Mutating a nanobody against a YdhG-like protein

The target is a YdhG-like domain-containing protein from Weeksellaceae.

Target sequence: MMKTFEDYFSQFDEELIDKLETIRSEIKKEIPEATECIKYLMPTFVYETKNLIHFAAFTNHIGLYPGPEAVAFLERELSNYKTSKGAIQIPLEDDIHLDLIKKIVQHAKERILKTTKTTNK

Starting nanobody, numbered sequentially along the chain: QLQLVESGGGLVQAGGSLRLSCTASGSTFIMGWFRQGPGKEREFVASITNDGRSTYYVDSVKGRFTISRDNAKNTLYLQMNSLKSEDTAVYYCAAVVLKGDGFSEHWGKGTRVTVSS

Predicted starting complex, target first:
């Protein structure tokens, strides 16, 4: 059964695995409290019981799915990427920009914290 | 409302082959096959992304089953070769859809596969 990021990554060549591991490592560095699982058939980080970000590999890009709030907030930083409401496409020929990953997941973390504090009050 | 309709199930002898199909009523983001054997929980079998790049198989079917899709027909396939009695199950098509601000899961009603010895 596909249960881990390693299970998911095992289907790809080394170059793509390296890019996926780079994204994984940066998210773990920025949000060490987040846990890894597979949801919607994709690698998923969970923070405070909420989905922080999903990501997956495609023919010509890696998709990042932090939700619509992060995509809208970072509209300027994402201007050179193909995006939709909750989705970002990182072309495989591009380098992984670690500062961008950092900004995406920090915003997603802050959104989750604001929602959790509002709900628990 | 996304609809998923499976077909191609049936009775087959061990060592035989069968091809399952699943037609979706619209575009999907990721599709997969799950199965539920008699008295067992539903288990993952295989998945594929919309562009075909990311395919994954549970270990018990690797080398025997091949997942594929035809986006022009919104159709998912599972080619099952070298079938074993333990492959007997109802096979369910699953689809993940990304619409607007979120993901949703959708399931077909299933198609029965019986592998006789």
């Amino acid at each position: 059964m596909m249960k881990t990021f390693e299970d998911y990554f095992s289907q790809f060549d080394e170059e793509l695995i390296d890019k996926l591991e780079t994204i994984r490592s940066e998210i773990k560095k920025e949000i060490p409290e987040a846990t890894e699982c597979i949801k919607y058939l994709m690698p998923t980080f969970v923070y405070e019981t909420k989905n922080l970000i999903h990501f997956a590999a495609f023919t010509n890009h890696i998709g990042l799915y932090p939700g619509p709030e992060a995509v809208a907030f970072l509209e300027r930083e994402l201007s050179n990427y193909k995006t939709s409401k909750g989705a970002i496409q990182i072309p495989l020929e591009d380098d992984i920009h670690l500062d961008l990953i950092k900004k995406i997941v920090q915003h997603a973390k802050e959104r989750i914290l604001k929602t959790t504090k509002t709900t628990n009050k | 409302q996304l609809q998923l309709v499976e077909s191609g199930g049936g009775l087959v002898q061990a060592g035989g082959s069968l091809r399952l199909s699943c037609t979706a009523s619209g575009s999907t983001f990721i599709m997969g096959w799950f199965r539920q054997g008699p008295g067992k929980e539903r288990e993952f079998v295989a998945s594929i992304t919309n562009d075909g790049r990311s395919t994954y198989y549970v270990d018990s079917v690797k080398g025997r089953f091949t997942i594929s899709r035809d986006n022009a027909k919104n159709t998912l396939y599972l080619q099952m070769n070298s079938l074993k009695s333990e492959d007997t199950a109802v096979y369910y098509c699953a689809a993940v859809v990304l619409k607007g601000d979120g993901f949703s899961e959708h399931w077909g009603k299933g198609t029965r596969v019986t592998v006789s010895s």

The structures here are computed rather than measured, so every effect on binding is a prediction.

1. What does Glu105Met do to the starting nanobody, the first template? Result: Computed binding goes up, and this variant becomes the template. Glu105 lies against target Tyr40, while methionine keeps that contact and also reaches target Leu41. A flexible, nonpolar side chain probably suits these aromatic and aliphatic neighbors better than a carboxylate does.

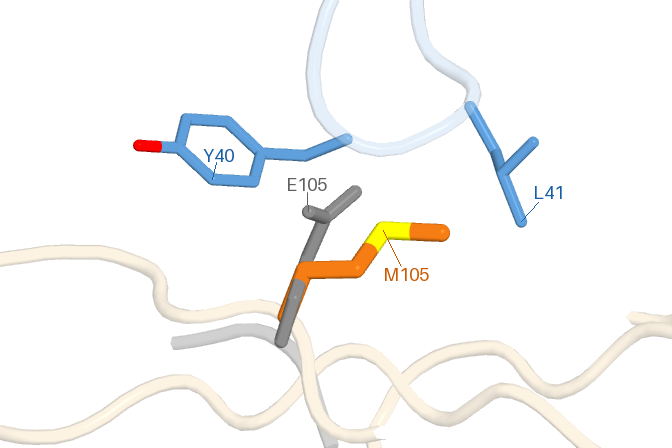
Glu105Met beside target Tyr40 and Leu41, with the old side chain in gray, the new one in orange and target residues in blue. Dashes in these pictures mark polar contacts in a single prediction; the text follows the consensus of the predictions, so the two can differ.

2. How does the template respond to Ile30Trp? Result: The variant is a poorer predicted binder, so Ile30 stays. Isoleucine rests on target Leu41 and Met42, whereas tryptophan meets target Ala56 and Phe58 instead. Binder Leu98 also loses contact with target Tyr65, which suggests that the bulky indole fits the original niche badly and disturbs nearby packing.

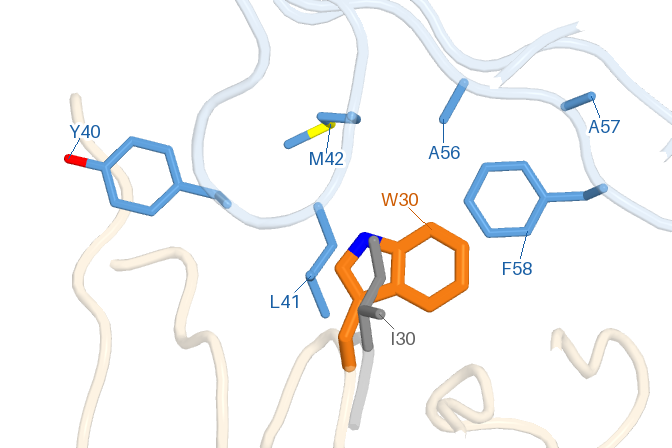
Ile30Trp among target Leu41, Met42, Ala56 and Phe58.

3. What follows when Leu98Val is paired with Phe103Met? Result: Computed binding goes down, and neither mutation is kept. The shorter Val98 no longer reaches target Tyr65. Met103 retains contact with target Tyr40, Met42 and Tyr65, and its backbone hydrogen-bonds to Tyr40, but it loses target His54. Elsewhere, binder Val96 leaves target Leu41, and binder Asp101 comes near the similarly charged target Glu69. Thinner packing and repulsion may both contribute.

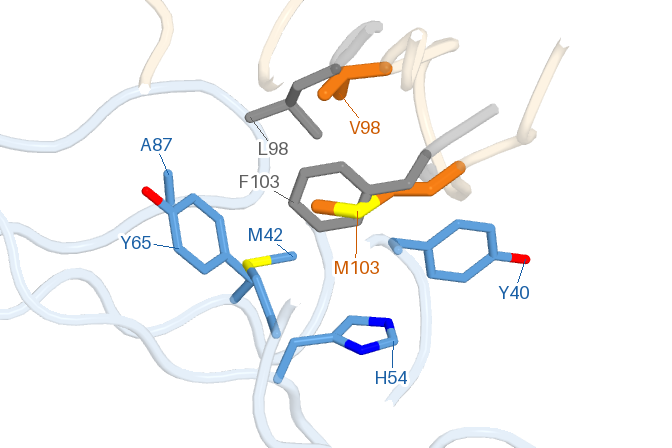
Leu98Val and Phe103Met with target Tyr40, Met42, His54 and Tyr65.

4. What is the effect of Ser54Phe with Gly100Ser? Result: Predicted binding is about the same, and the template stands. Ser54 touches target Phe12 and hydrogen-bonds to the backbone of target Ala57. Phenylalanine gives up that bond but spreads across target Phe12, Leu16, Ala57 and Phe58, while Ser100 settles against target Lys85, which glycine only grazes. The added packing may simply offset the lost bond.

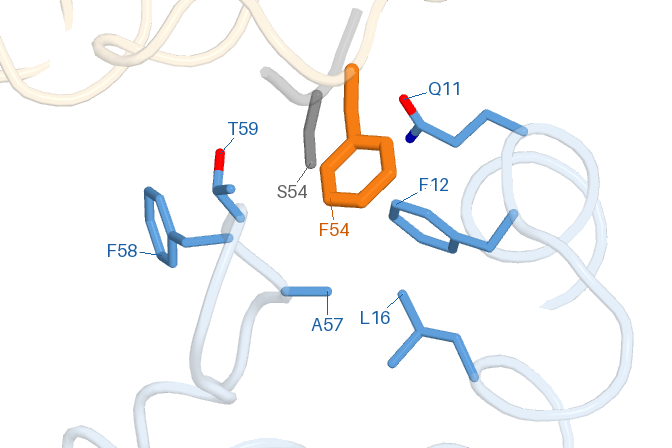
Ser54Phe near target Phe12, Leu16, Ala57 and Phe58.

5. How does a variant carrying Phe29Val and Tyr56Thr fare? Result: Computed binding hardly moves, so the pair is not adopted. Val29 keeps target Phe58 but loses target Met42 and Tyr65. Thr56 stays on target Met2, leaves target Asp7 and replaces packing against target Gln11 with a hydrogen bond. That bond may compensate in part, but the contacts do not fully explain why removing both rings costs so little.

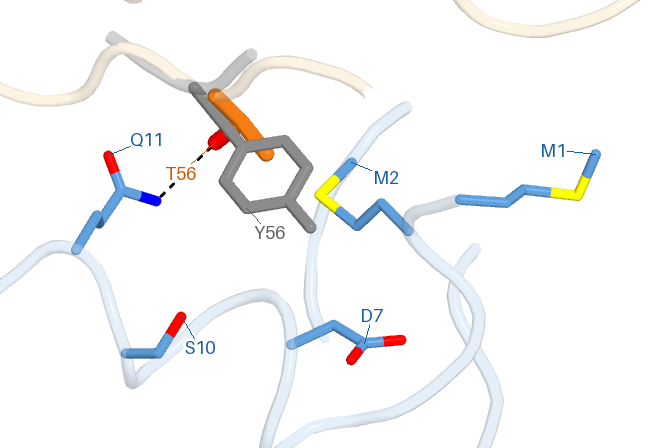
Tyr56Thr alongside target Met2, Asp7 and Gln11.

6. What happens with Ser54Tyr alone? Result: This variant is about as good a predicted binder as the template, which keeps Ser54. Tyrosine lies against target Phe12, Ala57 and Phe58 but lacks serine's hydrogen bond to the Ala57 backbone. As with phenylalanine, exchanging a polar bond for aromatic packing appears to be an even trade here.

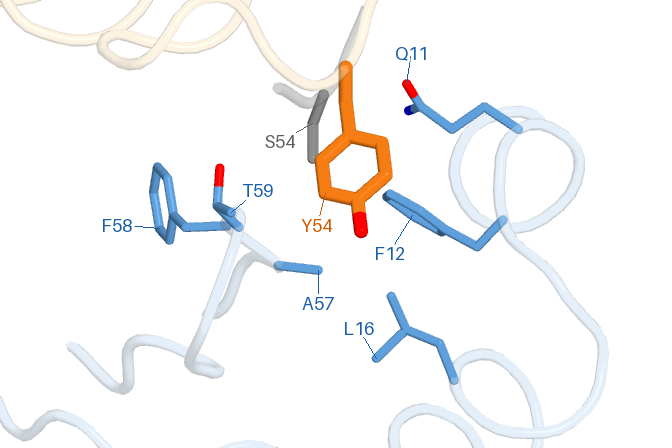
Ser54Tyr with target Phe12, Ala57 and Phe58.

7. Does Ser104Thr alter the prediction? Result: Computed binding stays level, and the mutation is left behind. Serine and threonine both merely brush target Tyr40. Threonine retains the hydroxyl and adds a methyl group, which apparently finds no useful surface to cover.

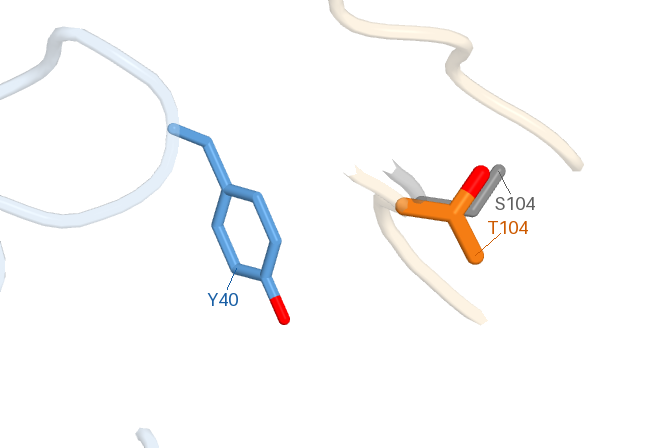
Ser104Thr next to target Tyr40.

8. What comes of Asp101Gly? Result: The variant is a better predicted binder and takes over as the template. Aspartate has only a glancing contact with target Pro68, and glycine skims target Gly67, Pro68, Lys85 and Gly86. No firm new contact explains the gain. Glycine may let the loop sit closer to the target, or spare it the cost of holding an unpaired charge near the interface.

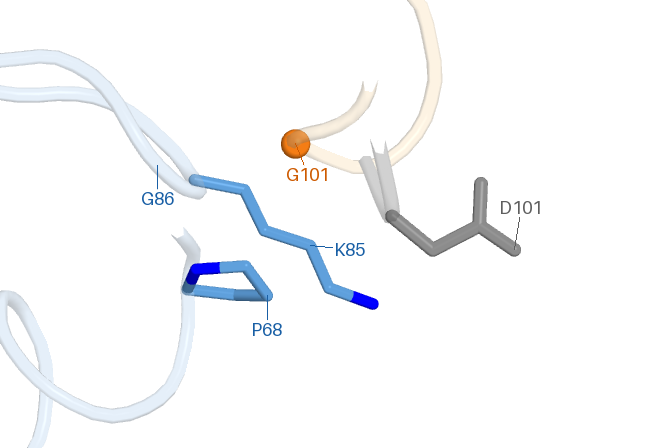
Asp101Gly near target Pro68, Lys85 and Gly86.

9. How do Arg53Lys and Leu98Phe perform together? Result: Computed binding rises, and both mutations enter the template. Phe98 keeps leucine's contact with target Tyr65 and extends to target Gly86 and Ala87. Lys53 still lies along target Phe58 and Thr59 but lacks arginine's hydrogen bond to the Thr59 backbone, and binder Ser54 loses its bond to target Ala57. A flat ring covering small residues is a plausible source of the gain, though neither mutation is tested alone.

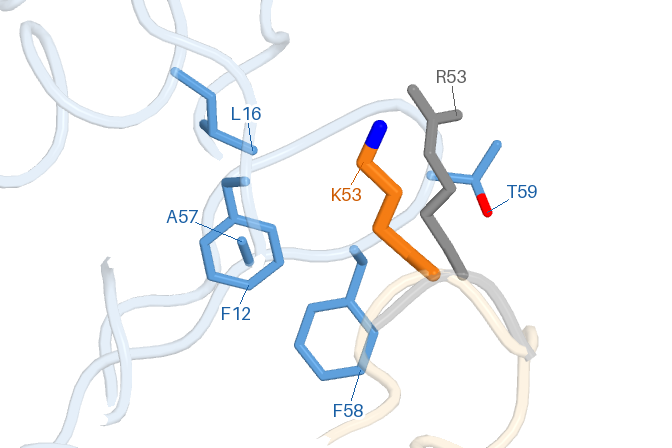
Arg53Lys beside target Ala57, Phe58 and Thr59.

10. What do Gly100Asp and Gly102Glu do as a pair? Result: Predicted binding is essentially unchanged, and both glycines remain. Asp100, like glycine, only grazes target Lys85, and position 102 makes no lasting contact with either residue. An acid could in principle pair with that lysine, but no salt bridge appears, so the new charges probably stay largely in water.

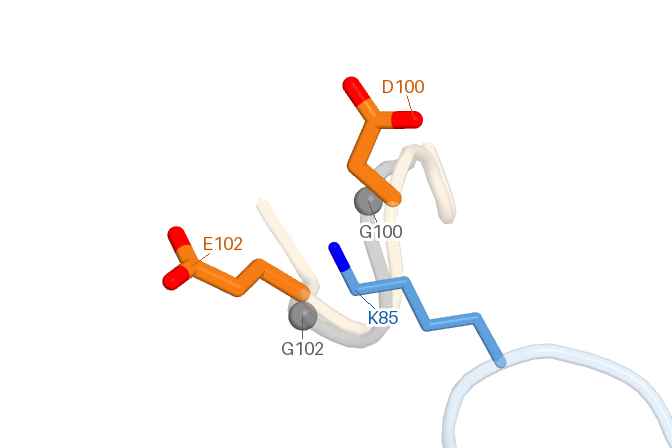
Gly100Asp and Gly102Glu with target Lys85.

11. Where does Thr49Gly combined with Ser54Thr lead? Result: It gives a better predicted binder, which becomes the template. Gly49 retains only a trace of threonine's contact with target Phe58. Ser54, by now hydrogen-bonded to target Gln11, gives way to a threonine that keeps target Phe12, adds Phe58 and bonds to the backbone of target Thr59. Binder Tyr56 gains a hydrogen bond to the target Asp7 backbone, and binder Val58 meets target Met1. In exchange, binder Lys53 leaves Thr59, and the backbone of binder Thr55 loses its bond to Gln11. The whole segment seems to resettle, so the credit belongs to the pair.

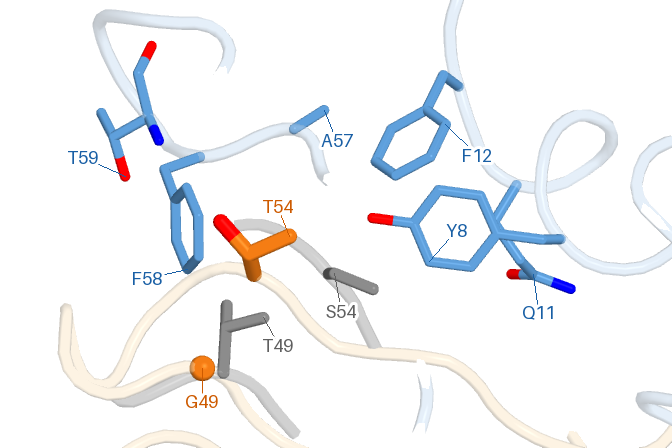
Thr49Gly and Ser54Thr among target Gln11, Phe12, Phe58 and Thr59.

12. What is the consequence of Gly49Arg? Result: Computed binding falls, and Gly49 is retained. Arginine presses against target Phe58, which glycine scarcely reaches, and hydrogen-bonds to target Tyr8. These added contacts do not explain the decline. One possibility is that accommodating a long, charged side chain among aromatic residues costs more than the contacts return.

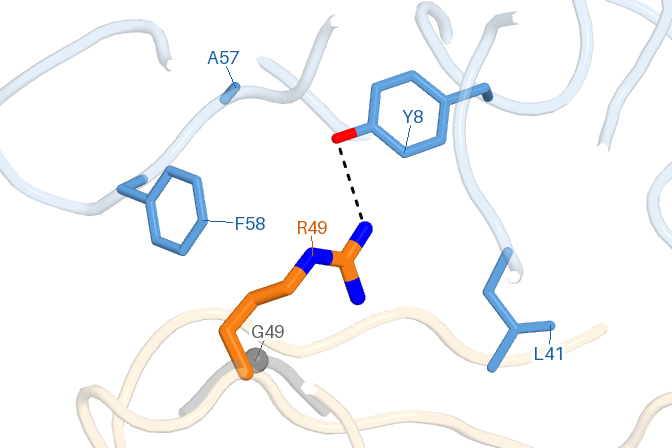
Gly49Arg near target Tyr8 and Phe58.

13. How does Gly100Asp with Ser104Thr compare with the template? Result: The two are about equal in predicted binding, so neither mutation is carried forward. Position 100 remains in faint contact with target Pro68 and Lys85, as does position 104 with target Tyr40. In line with the earlier variants, both positions appear peripheral and tolerant of these modest changes.

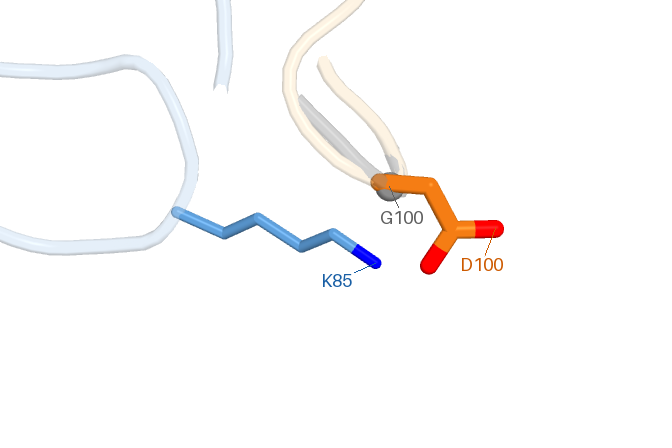
Gly100Asp beside target Lys85.

14. What does Tyr56Phe change? Result: Computed binding holds steady, and the template keeps tyrosine. Tyr56 contacts target Met2, Asp7, Tyr8 and Gln11 and hydrogen-bonds to the Asp7 backbone. Phenylalanine loses Asp7 altogether, keeps the others and picks up target Phe12. The hydroxyl therefore seems dispensable, perhaps because the added aromatic contact makes up for it.

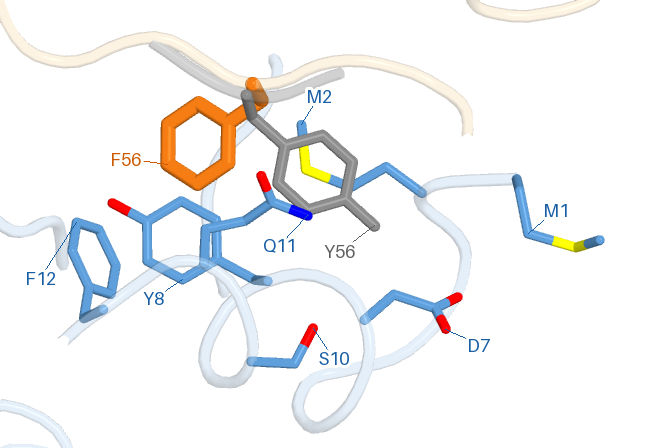
Tyr56Phe with target Met2, Asp7, Tyr8, Gln11 and Phe12.

15. What happens when Gly32Val accompanies Gly100Trp? Result: The variant is a far poorer predicted binder and is set aside. Val32 bears on target Leu41, which glycine only skims, while Trp100 does no more than graze target Lys85. Binder Ile30, Phe34 and Thr54 lose their contacts with target Met42, Leu41 and Phe12, respectively, although Thr54 gains a hydrogen bond to target Thr59. A side chain at 32 may push its neighbors off the target, but a cost from tryptophan cannot be excluded.

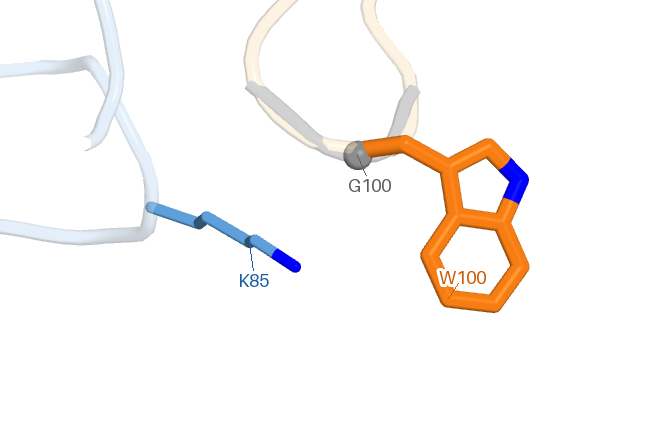
Gly100Trp next to target Lys85.

16. How does the combination of Gly32Trp and Phe103Met behave? Result: Computed binding drops sharply, leaving the template as it is. Met103 touches the same target residues as phenylalanine: Tyr40, Met42, His54 and Tyr65. Trp32 lies against target Leu41, while binder Ile30 shifts from Leu41 and Met42 to target Phe58, and binder Phe29 also loses Met42. New links from binder Phe34 to target Met1 and from binder Thr54 to target Thr59 do not compensate. Crowding at 32 is again a likely cause, though no variant isolates it, and Met103 also appears in an earlier poorer variant.

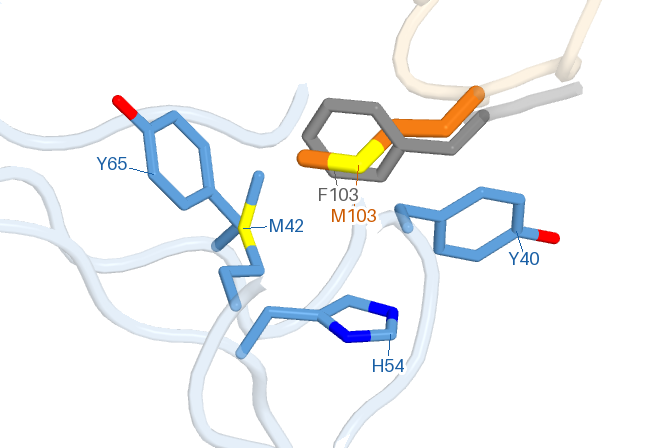
Phe103Met among target Tyr40, Met42, His54 and Tyr65.

17. What is the outcome of Gly49Pro with Asp51Lys? Result: This is a poorer predicted binder, and both mutations are dropped. Asp51 rests on target Phe58 and hydrogen-bonds to the backbone and side chain of target Thr59. Lysine forfeits these interactions and brings its positive charge near target Lys82. Pro49 does contact Phe58, and the backbone of binder Lys53 gains a bond to Thr59. Lost bonds and repulsion at 51 could account for the decline, but proline's rigidity may also matter.

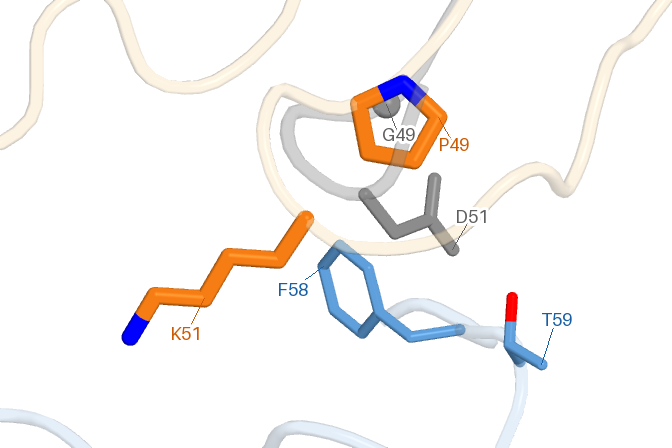
Gly49Pro and Asp51Lys beside target Phe58 and Thr59.

18. What do Thr54Asn and Gly101Met produce together? Result: Computed binding goes down by a large margin, and the template is retained. Asn54 hydrogen-bonds to the target Ala57 backbone, but gives up threonine's packing with target Phe12 and Phe58 and its bond to the target Thr59 backbone. Met101 leans on target Pro68 and Lys85, where glycine has only light contact, and binder Phe29 loses target Tyr65. Poorer packing at 54, a loop displaced by bulk at 101, or both may be responsible.

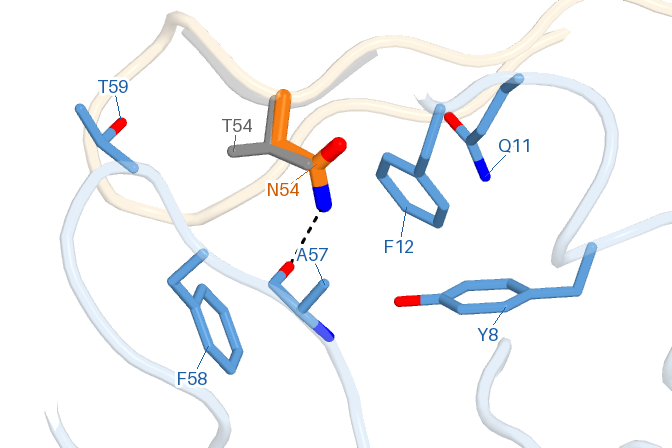
Thr54Asn with target Phe12, Ala57, Phe58 and Thr59.

The best design overall is variant 11, a far better predicted binder than the starting nanobody, and its interface is modeled with confidence. It carries Thr49Gly, Arg53Lys, Ser54Thr, Leu98Phe, Asp101Gly and Glu105Met.

Final sequence: QLQLVESGGGLVQAGGSLRLSCTASGSTFIMGWFRQGPGKEREFVASIGNDGKTTYYVDSVKGRFTISRDNAKNTLYLQMNSLKSEDTAVYYCAAVVFKGGGFSMHWGKGTRVTVSS

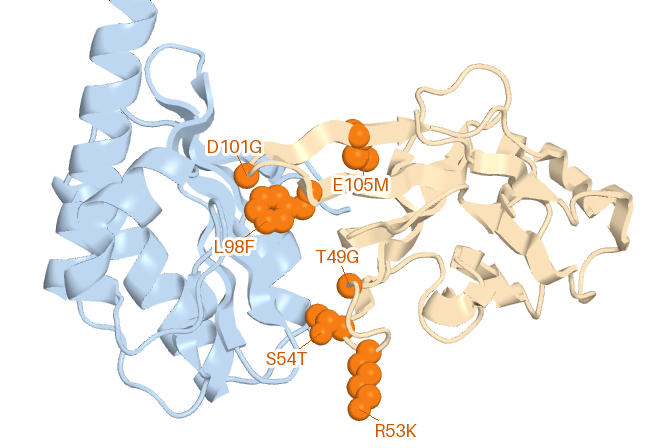
The whole final complex, with the target in pale blue, the binder in pale orange and side chains that differ from the start as orange spheres.

Against this target, the predictions favor nonpolar side chains of well-matched size over target Tyr40, Leu41, Met42 and Tyr65. Binder Ile30 covers Leu41 and Met42, binder Val96 and Met105 cover Tyr40 and Leu41, and binder Phe34 and Phe44 add to the packing around Leu41. The rings of binder Phe29, Phe98 and Phe103 gather at Tyr65, though valine is tolerated at 29 in the one pairing tried.

Around target Phe58 and Thr59, the predictions favor short residues that both pack and hydrogen-bond: binder Asp51, and Thr54 together with Gly49. Binder position 56, facing target Met2 and the nearby helix, is more permissive. Glycine is preferred at binder position 101 and is the safest choice at 32.

The binder changes to avoid are tryptophan at 30 and arginine at 49. Evidence from paired mutations also argues against added bulk at 32 or 101, lysine at 51, asparagine at 54 and smaller side chains at 98 and 103. Modest changes at 100, 102 and 104 offer no predicted gain, and a new contact is a poor bargain when it displaces the packing of its neighbors.